User: How does this minibinder sit on its target, a bacterial LAGLIDADG homing endonuclease domain-containing protein?

Target: MSKNVSHADNQQERLRLEGWISGFVDGEGCFTISIIRNPYGWQVFPEFVVSQGEKSRAALKKIENFFGCGYINLNTRRDNHHEQMLKYCVRSIQDLNDAIIPFFEVNKLKTYKQKDFQVFRKVIRLMTQKKHRTEKGLDKIRSLLQTMNRRKCKVLKSSETIRRTDILSENIVRSSRRREG

Starting design: MSDDDVELSPEDKERKKAIRKKYKKRYEELKKELGNDQKLLLKLLYEQADAMFEFIAEVKEKNAQ

Computed backbone of the complex, before any changes:
Amino acid sequence: MSKNVSHADNQQERLRLEGWISGFVDGEGCFTISIIRNPYGWQVFPEFVVSQGEKSRAALKKIENFFGCGYINLNTRRDNHHEQMLKYCVRSIQDLNDAIIPFFEVNKLKTYKQKDFQVFRKVIRLMTQKKHRTEKGLDKIRSLLQTMNRRKCKVLKSSETIRRTDILSENIVRSSRRREG
Amino acid sequence: MSDDDVELSPEDKERKKAIRKKYKKRYEELKKELGNDQKLLLKLLYEQADAMFEFIAEVKEKNAQ
Repeated sequence: MSKNVSHADNQQERLRLEGWISGFVDGEGCFTISIIRNPYGWQVFPEFVVSQGEKSRAALKKIENFFGCGYINLNTRRDNHHEQMLKYCVRSIQDLNDAIIPFFEVNKLKTYKQKDFQVFRKVIRLMTQKKHRTEKGLDKIRSLLQTMNRRKCKVLKSSETIRRTDILSENIVRSSRRREG
Repeated sequence: MSDDDVELSPEDKERKKAIRKKYKKRYEELKKELGNDQKLLLKLLYEQADAMFEFIAEVKEKNAQ
């Protein structure tokens, strides 16, 4: 008698949580891709981020527990009483592909971030195929990022303005640069 | 909301890690058998979330004693 009612309650709670996470990400989330030059070539850093002040730690913890991956920059104790920003971050290509992307393919965002998500998904797909390690694949990623870079997203990446002039320096490809070291 | 007030003992932290490890393993098994089927990946995500929230509820209940 009592146990069968809990299944219905769990499903209803999950549906509410799905809507809450989607709305939260529409407000406070960001899909970012940074391309950073280093001595060995170009490196692509994808990231799904949800930021909050420390008074909202509970919200980030709930999102982390839902996705079952990623991490929050949690300080076990702060002596200075200053509010700090917390970030729930997912940066693993596997976790992005296995958890973040499937969720937002079904739970579509309602803001400009839906377009950012679509570009983000295409980049992650290229990266799961290792195509970010080739010059052609990196050029495709740069092209995709132009549509993200035109938005005034709260992504404060110097590399988002990068180096469209550097695209013409196509002889720098990590996989062909040198023998293993 | 009350999830944010739950402190995990060292034992409970290991249980949380075990849940995450179990589902990472199941993701790999699913991908081997059926590829990156987004519908099935989403189903695993929901199963993992349910397990995690049940775990949190258990910890809250124990801490309230």

Expert: It uses two helices. Helix 2 lays Leu41, Leu42, Leu45, Tyr46, Ala49 and Phe53 across a largely hydrophobic patch that includes target Phe66, Phe67, Pro102, Phe103 and Val106. Helix 1 adds salt bridges, from Lys16 and Arg20 to target Glu64, Lys24 to target Asp95, and Lys31 to target Asp98. All structures and binding outcomes here are computed, not measured.

User: With that as the incumbent, the best design so far, what does E28D do?

Expert: It is predicted to bind far worse. Binder Glu28, on helix 1, hydrogen-bonds to target Gln94 near the like-charged Asp98. Aspartate keeps the charge with less reach, so it may lose the bond while retaining the repulsion. That is an inference, since the design cannot be placed reliably.

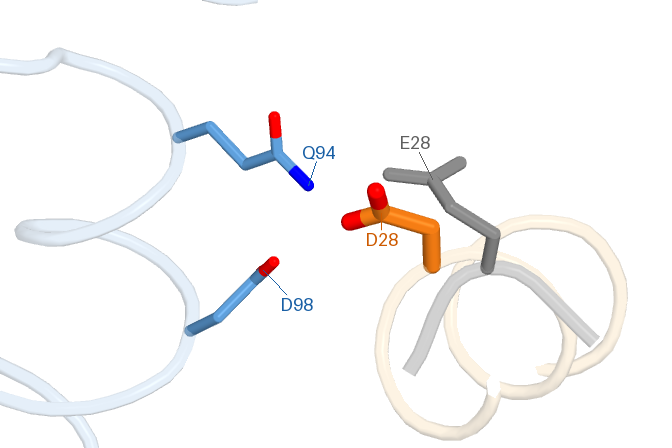
E28D overlaid on the earlier pose, with the old side chain gray, the new one orange, and target Gln94 and Asp98 blue. These views use one predicted model apiece and draw its polar contacts as dashes; the text follows the consensus of the predictions, so the two can differ.

User: What about R20S/L45V?

Expert: Predicted binding is greatly reduced. Binder Arg20 pairs with target Glu64, while Leu45 nestles among target Phe66, Phe67, Ala99 and Phe103. Serine cannot make that salt bridge, and valine offers less hydrophobic bulk. The new pose is uncertain, and either mutation could be responsible.

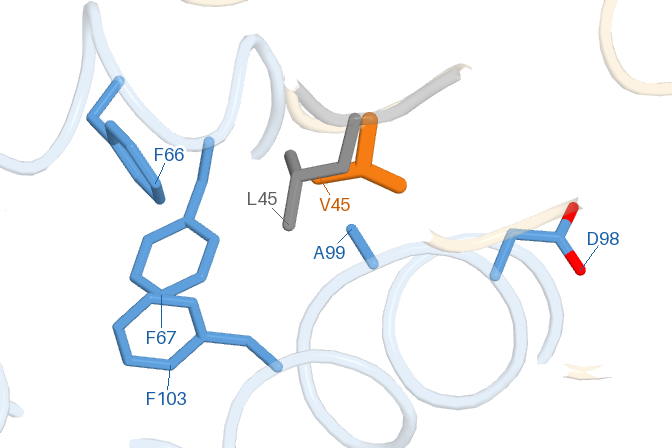
L45V overlaid on the earlier pose, near target Phe66, Phe67, Ala99 and Phe103.

User: And Y46M?

Expert: The modelled interaction gets much weaker. Binder Tyr46 rests against target Arg14, Glu18 and Phe66 and hydrogen-bonds to Glu18. No dependable pose emerges with methionine, which lacks both the ring and the hydroxyl, so either loss may matter.

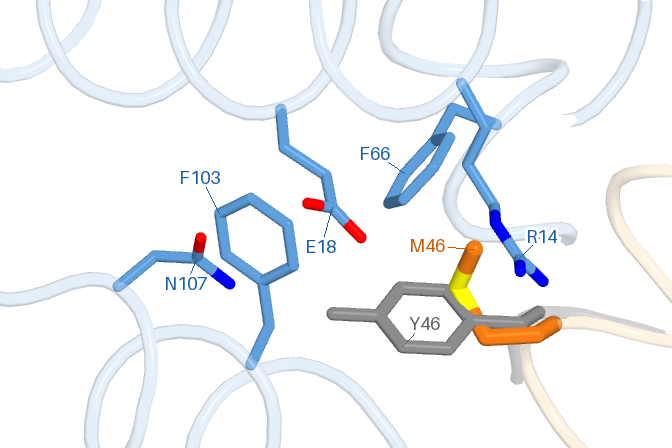
Y46M overlaid on the earlier pose, near target Arg14, Glu18 and Phe66.

User: How does D4N/Q38T fare?

Expert: The pair is predicted to impair binding. Binder Asp4, in the N-terminal loop, only grazes target Ala58, and Gln38 on helix 2 lies against target Glu105. Asparagine removes a charge, and threonine may be too short to keep the latter contact, but the placement is uncertain and the effects cannot be separated.

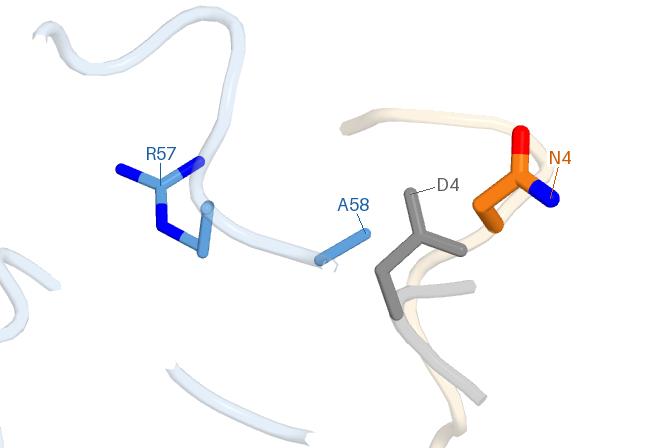
D4N overlaid on the earlier pose, near target Arg57 and Ala58.

User: What happens with L45I?

Expert: The modelled interface deteriorates sharply, leaving no trustworthy pose. Isoleucine matches leucine in size but branches closer to the backbone. This suggests that the pocket around target Phe66, Phe67 and Phe103 selects for shape as well as hydrophobicity.

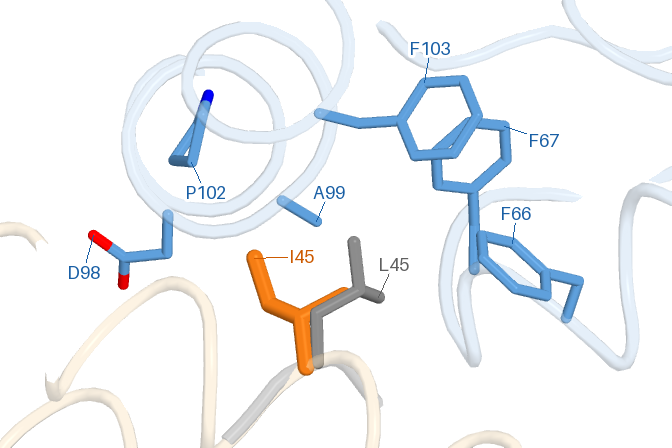
L45I overlaid on the earlier pose, near target Phe66, Phe67, Ala99 and Phe103.

User: And L41R?

Expert: This design is predicted to bind better and becomes the incumbent. Binder Leu41 touches target Pro102. Arginine keeps that contact and adds a salt bridge to target Glu105 and a hydrogen bond to the Asn97 backbone, which may outweigh repulsion from nearby target Arg125. Elsewhere, binder Arg20 gains contacts with target Cys69 and Gly70, and binder Gln38 hydrogen-bonds to Glu105.

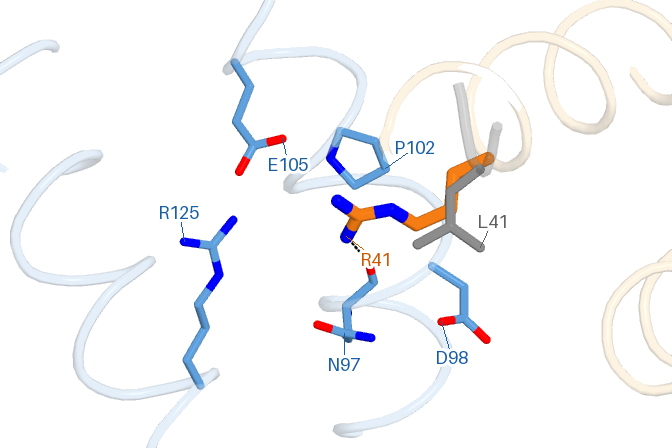
L41R with target Asn97, Pro102, Glu105 and Arg125.

User: What does D5Y/Q38R/I56Y do on that background?

Expert: Predicted binding is reduced. In the binder's loop, Tyr5 keeps the aspartate's contact with target Arg57 but loses Ala58. Binder Arg38 stays against target Glu105 without glutamine's hydrogen bond, and forms no salt bridge despite the opposite charges. Tyr56 on helix 2, like the isoleucine, only skims the target. Binder Asp4 and Arg20 also lose hydrogen bonds, so no single cause stands out.

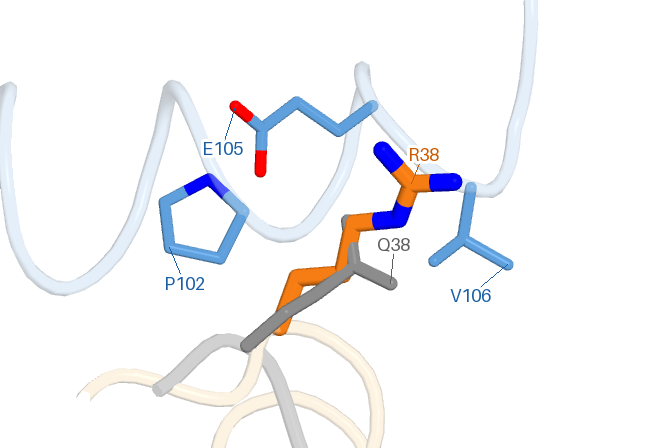
Q38R with target Pro102, Glu105 and Val106.

User: How about L42H?

Expert: It is predicted to bind much worse. Binder Leu42 sits against target Val106. Histidine keeps that contact and adds hydrogen bonds to target Glu105 and the Pro102 backbone, while binder Asp4 and Arg20 each lose one. Burying a polar ring on this hydrophobic surface may cost more than the new bonds repay.

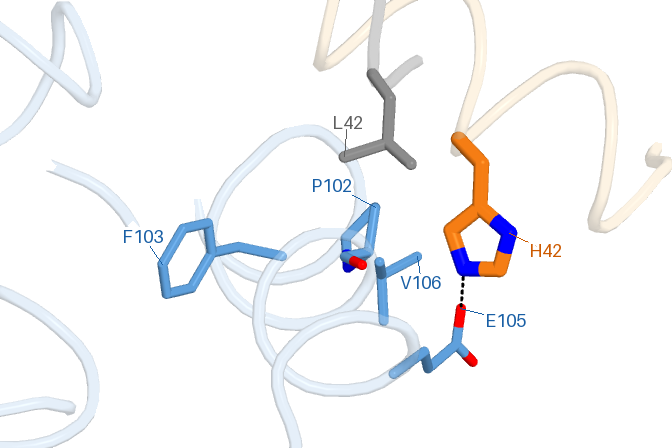
L42H with target Pro102, Phe103, Glu105 and Val106.

User: What comes of K13H/Y27R?

Expert: Predicted binding is greatly improved, and both helix 1 mutations join L41R in the incumbent. Binder position 13 makes no lasting target contact with either residue. Arg27 lies against target Asp98, as the tyrosine does, and a positive charge plausibly suits that acidic neighbor. Binder Lys31 regains its salt bridge to Asp98 and Met1 reaches target Trp20, though binder Lys24 loses its bridge to target Asp95. Neither mutation can take the credit alone.

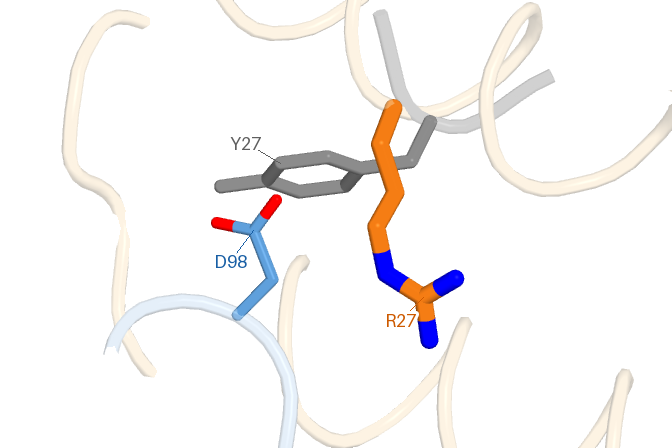
Y27R with target Asp98.

User: And R20Q/L45K?

Expert: The modelled interaction becomes far weaker. In the incumbent, Arg20 pairs with target Glu64 and hydrogen-bonds to the backbone of Gly68 and Gly70. Glutamine gives up the charge, while binder Lys45 would bring a charge into the phenylalanine pocket. Both are plausible causes, but there is no reliable pose to check.

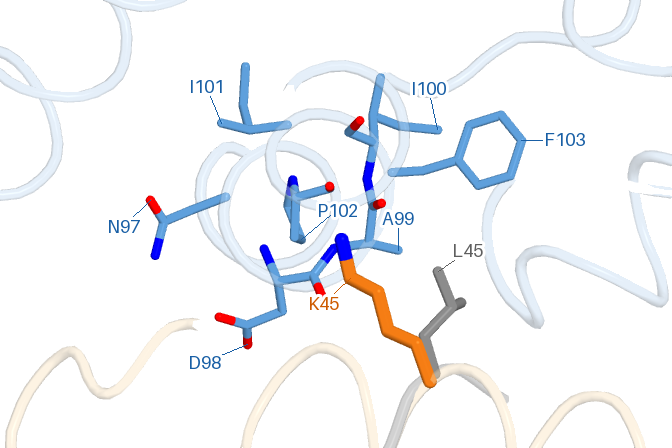
L45K overlaid on the earlier pose, near target Asp98, Ala99, Pro102 and Phe103.

User: What does Q38E do?

Expert: Predicted binding is essentially unchanged, so the incumbent stays. Binder Gln38 hydrogen-bonds to target Glu105. Glutamate loses that bond and brings like charges together, but it also touches target Pro102. These effects may offset each other.

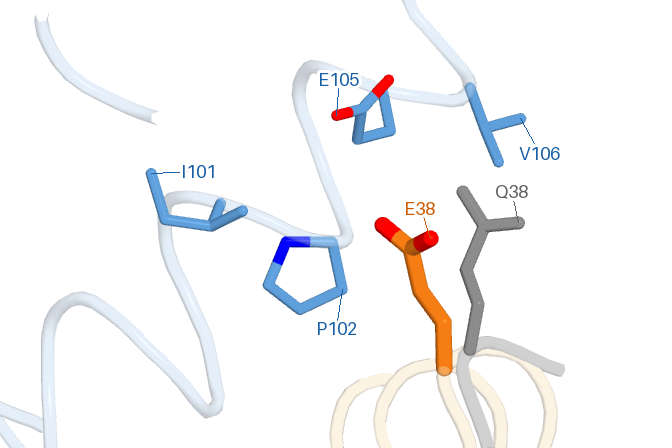
Q38E with target Pro102, Glu105 and Val106.

User: What about R20M?

Expert: This mutation is predicted to impair binding. Methionine still touches target Gly68 but loses arginine's salt bridge to Glu64 and both backbone hydrogen bonds. Binder Lys16 also loses its bridge to Glu64. Length alone seems insufficient here without arginine's charged, hydrogen-donating tip.

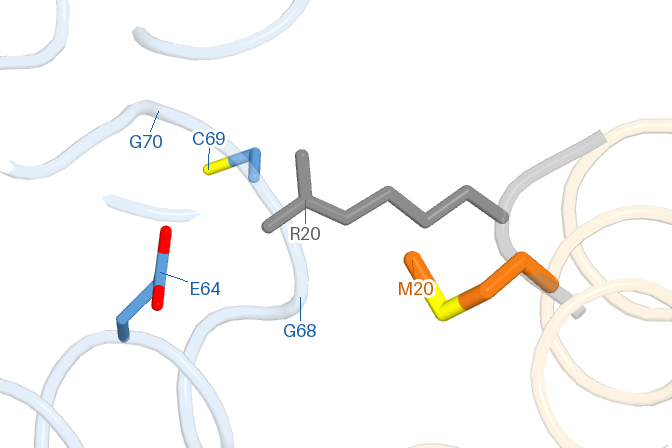
R20M with target Glu64, Gly68, Cys69 and Gly70.

User: How does K16L/L45E turn out?

Expert: The modelled interface deteriorates severely, and the binder adopts a different pose. Binder position 16 trades its salt bridge with target Glu64 for a glancing contact with target Asn38. Binder Glu45 leaves the phenylalanine pocket and finds no stable partner. The cost of burying a charge could explain the move, though the lost bridge may contribute.

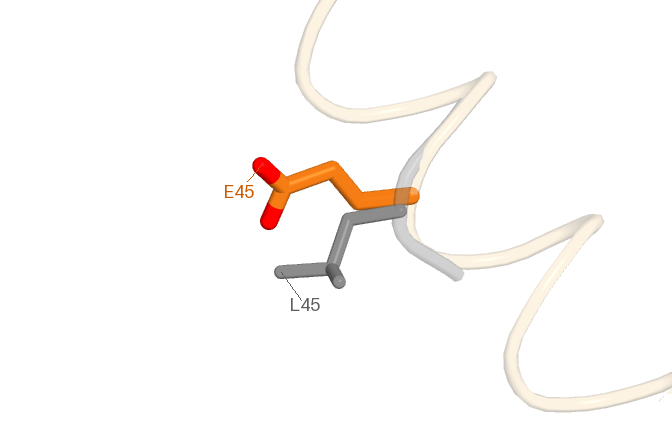
L45E with the old binder overlaid on the new pose and no target residue close enough to draw.

User: And K31N/L42E/I56T?

Expert: That design is predicted to bind far worse. Binder Asn31 replaces the salt bridge to target Asp98 with a hydrogen bond, and Thr56 loses a faint contact with target Asn65. Binder Glu42 stays against target Pro102 and Val106, putting a charge on a nonpolar surface. This fits the result for L42H, although any of the three mutations may contribute.

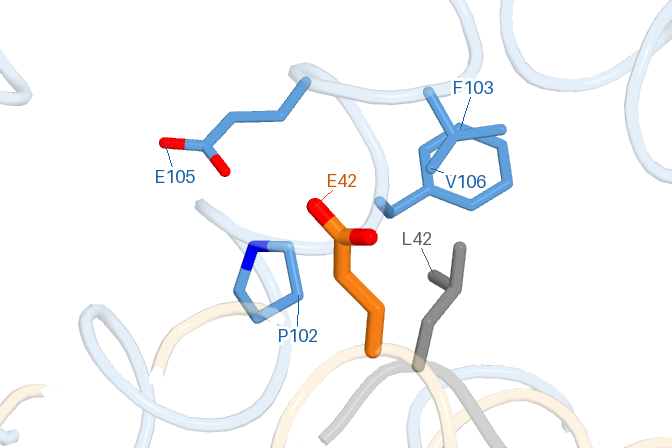
L42E with target Pro102, Phe103, Glu105 and Val106.

User: What happens with D4N/R26K/R41L?

Expert: The modelled interaction gets stronger, making this the incumbent. Binder Asn4 keeps the aspartate's contacts with target Lys61, Lys62 and Asn65, apart from the salt bridge to Lys62. Position 26 on helix 1 has no lasting target contact either way. Binder Arg41 touches only target Pro102 in this background, and the restored leucine touches both Asp98 and Pro102. With its earlier polar bonds gone, arginine may have lost its advantage. Binder Asn36 also gains a hydrogen bond to target Asn97, and Leu42 reaches target Phe103, but the contacts do not show which mutation is responsible.

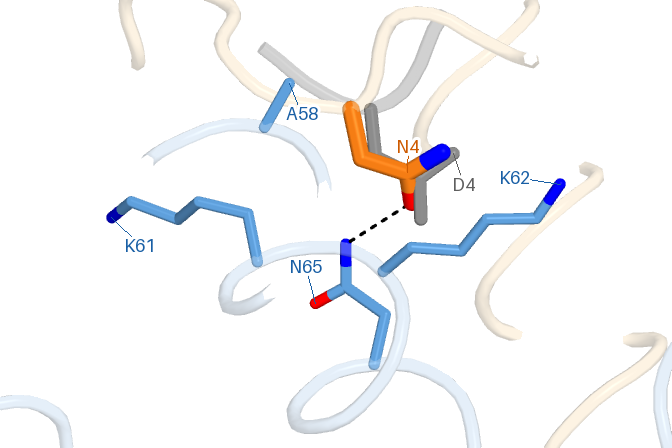
D4N with target Ala58, Lys61, Lys62 and Asn65.

User: Which design is best overall?

Expert: This incumbent, which carries D4N/K13H/R26K/Y27R and is predicted to bind far better than the start, with a confidently modelled interface.

Final design: MSDNDVELSPEDHERKKAIRKKYKKKREELKKELGNDQKLLLKLLYEQADAMFEFIAEVKEKNAQ

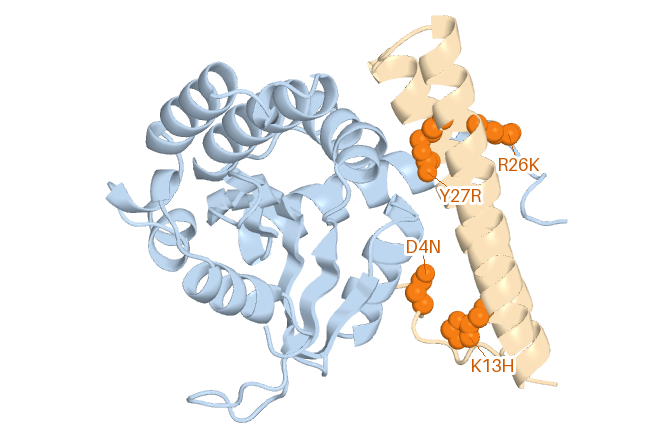
The final complex, with the target pale blue, the binder pale orange, and side chains that differ from the start as orange spheres.

User: What does this target want from a binder?

Expert: The predictions favor a closely fitted hydrophobic face on helix 2: Leu45 among target Phe66, Phe67 and Phe103, Leu42 on target Pro102 and Val106, and Tyr46 against target Phe66 with a hydrogen bond to Glu18. Binder Ala49 and Phe53 extend that face but are untested. Binder position 41 accepts leucine or arginine depending on context, and position 38 tolerates glutamate.

On helix 1, they favor positive side chains facing the target's acids: Arg20, and probably Lys16, at target Glu64, and probably Arg27 and Lys31 at target Asp98. They also favor the full reach of binder Glu28 toward target Gln94.

The changes they argue against are polar or charged residues at binder positions 42 and 45, branching near the backbone at 45, swapping Tyr46 for methionine, shortening Glu28, and removing the charged tip of Arg20.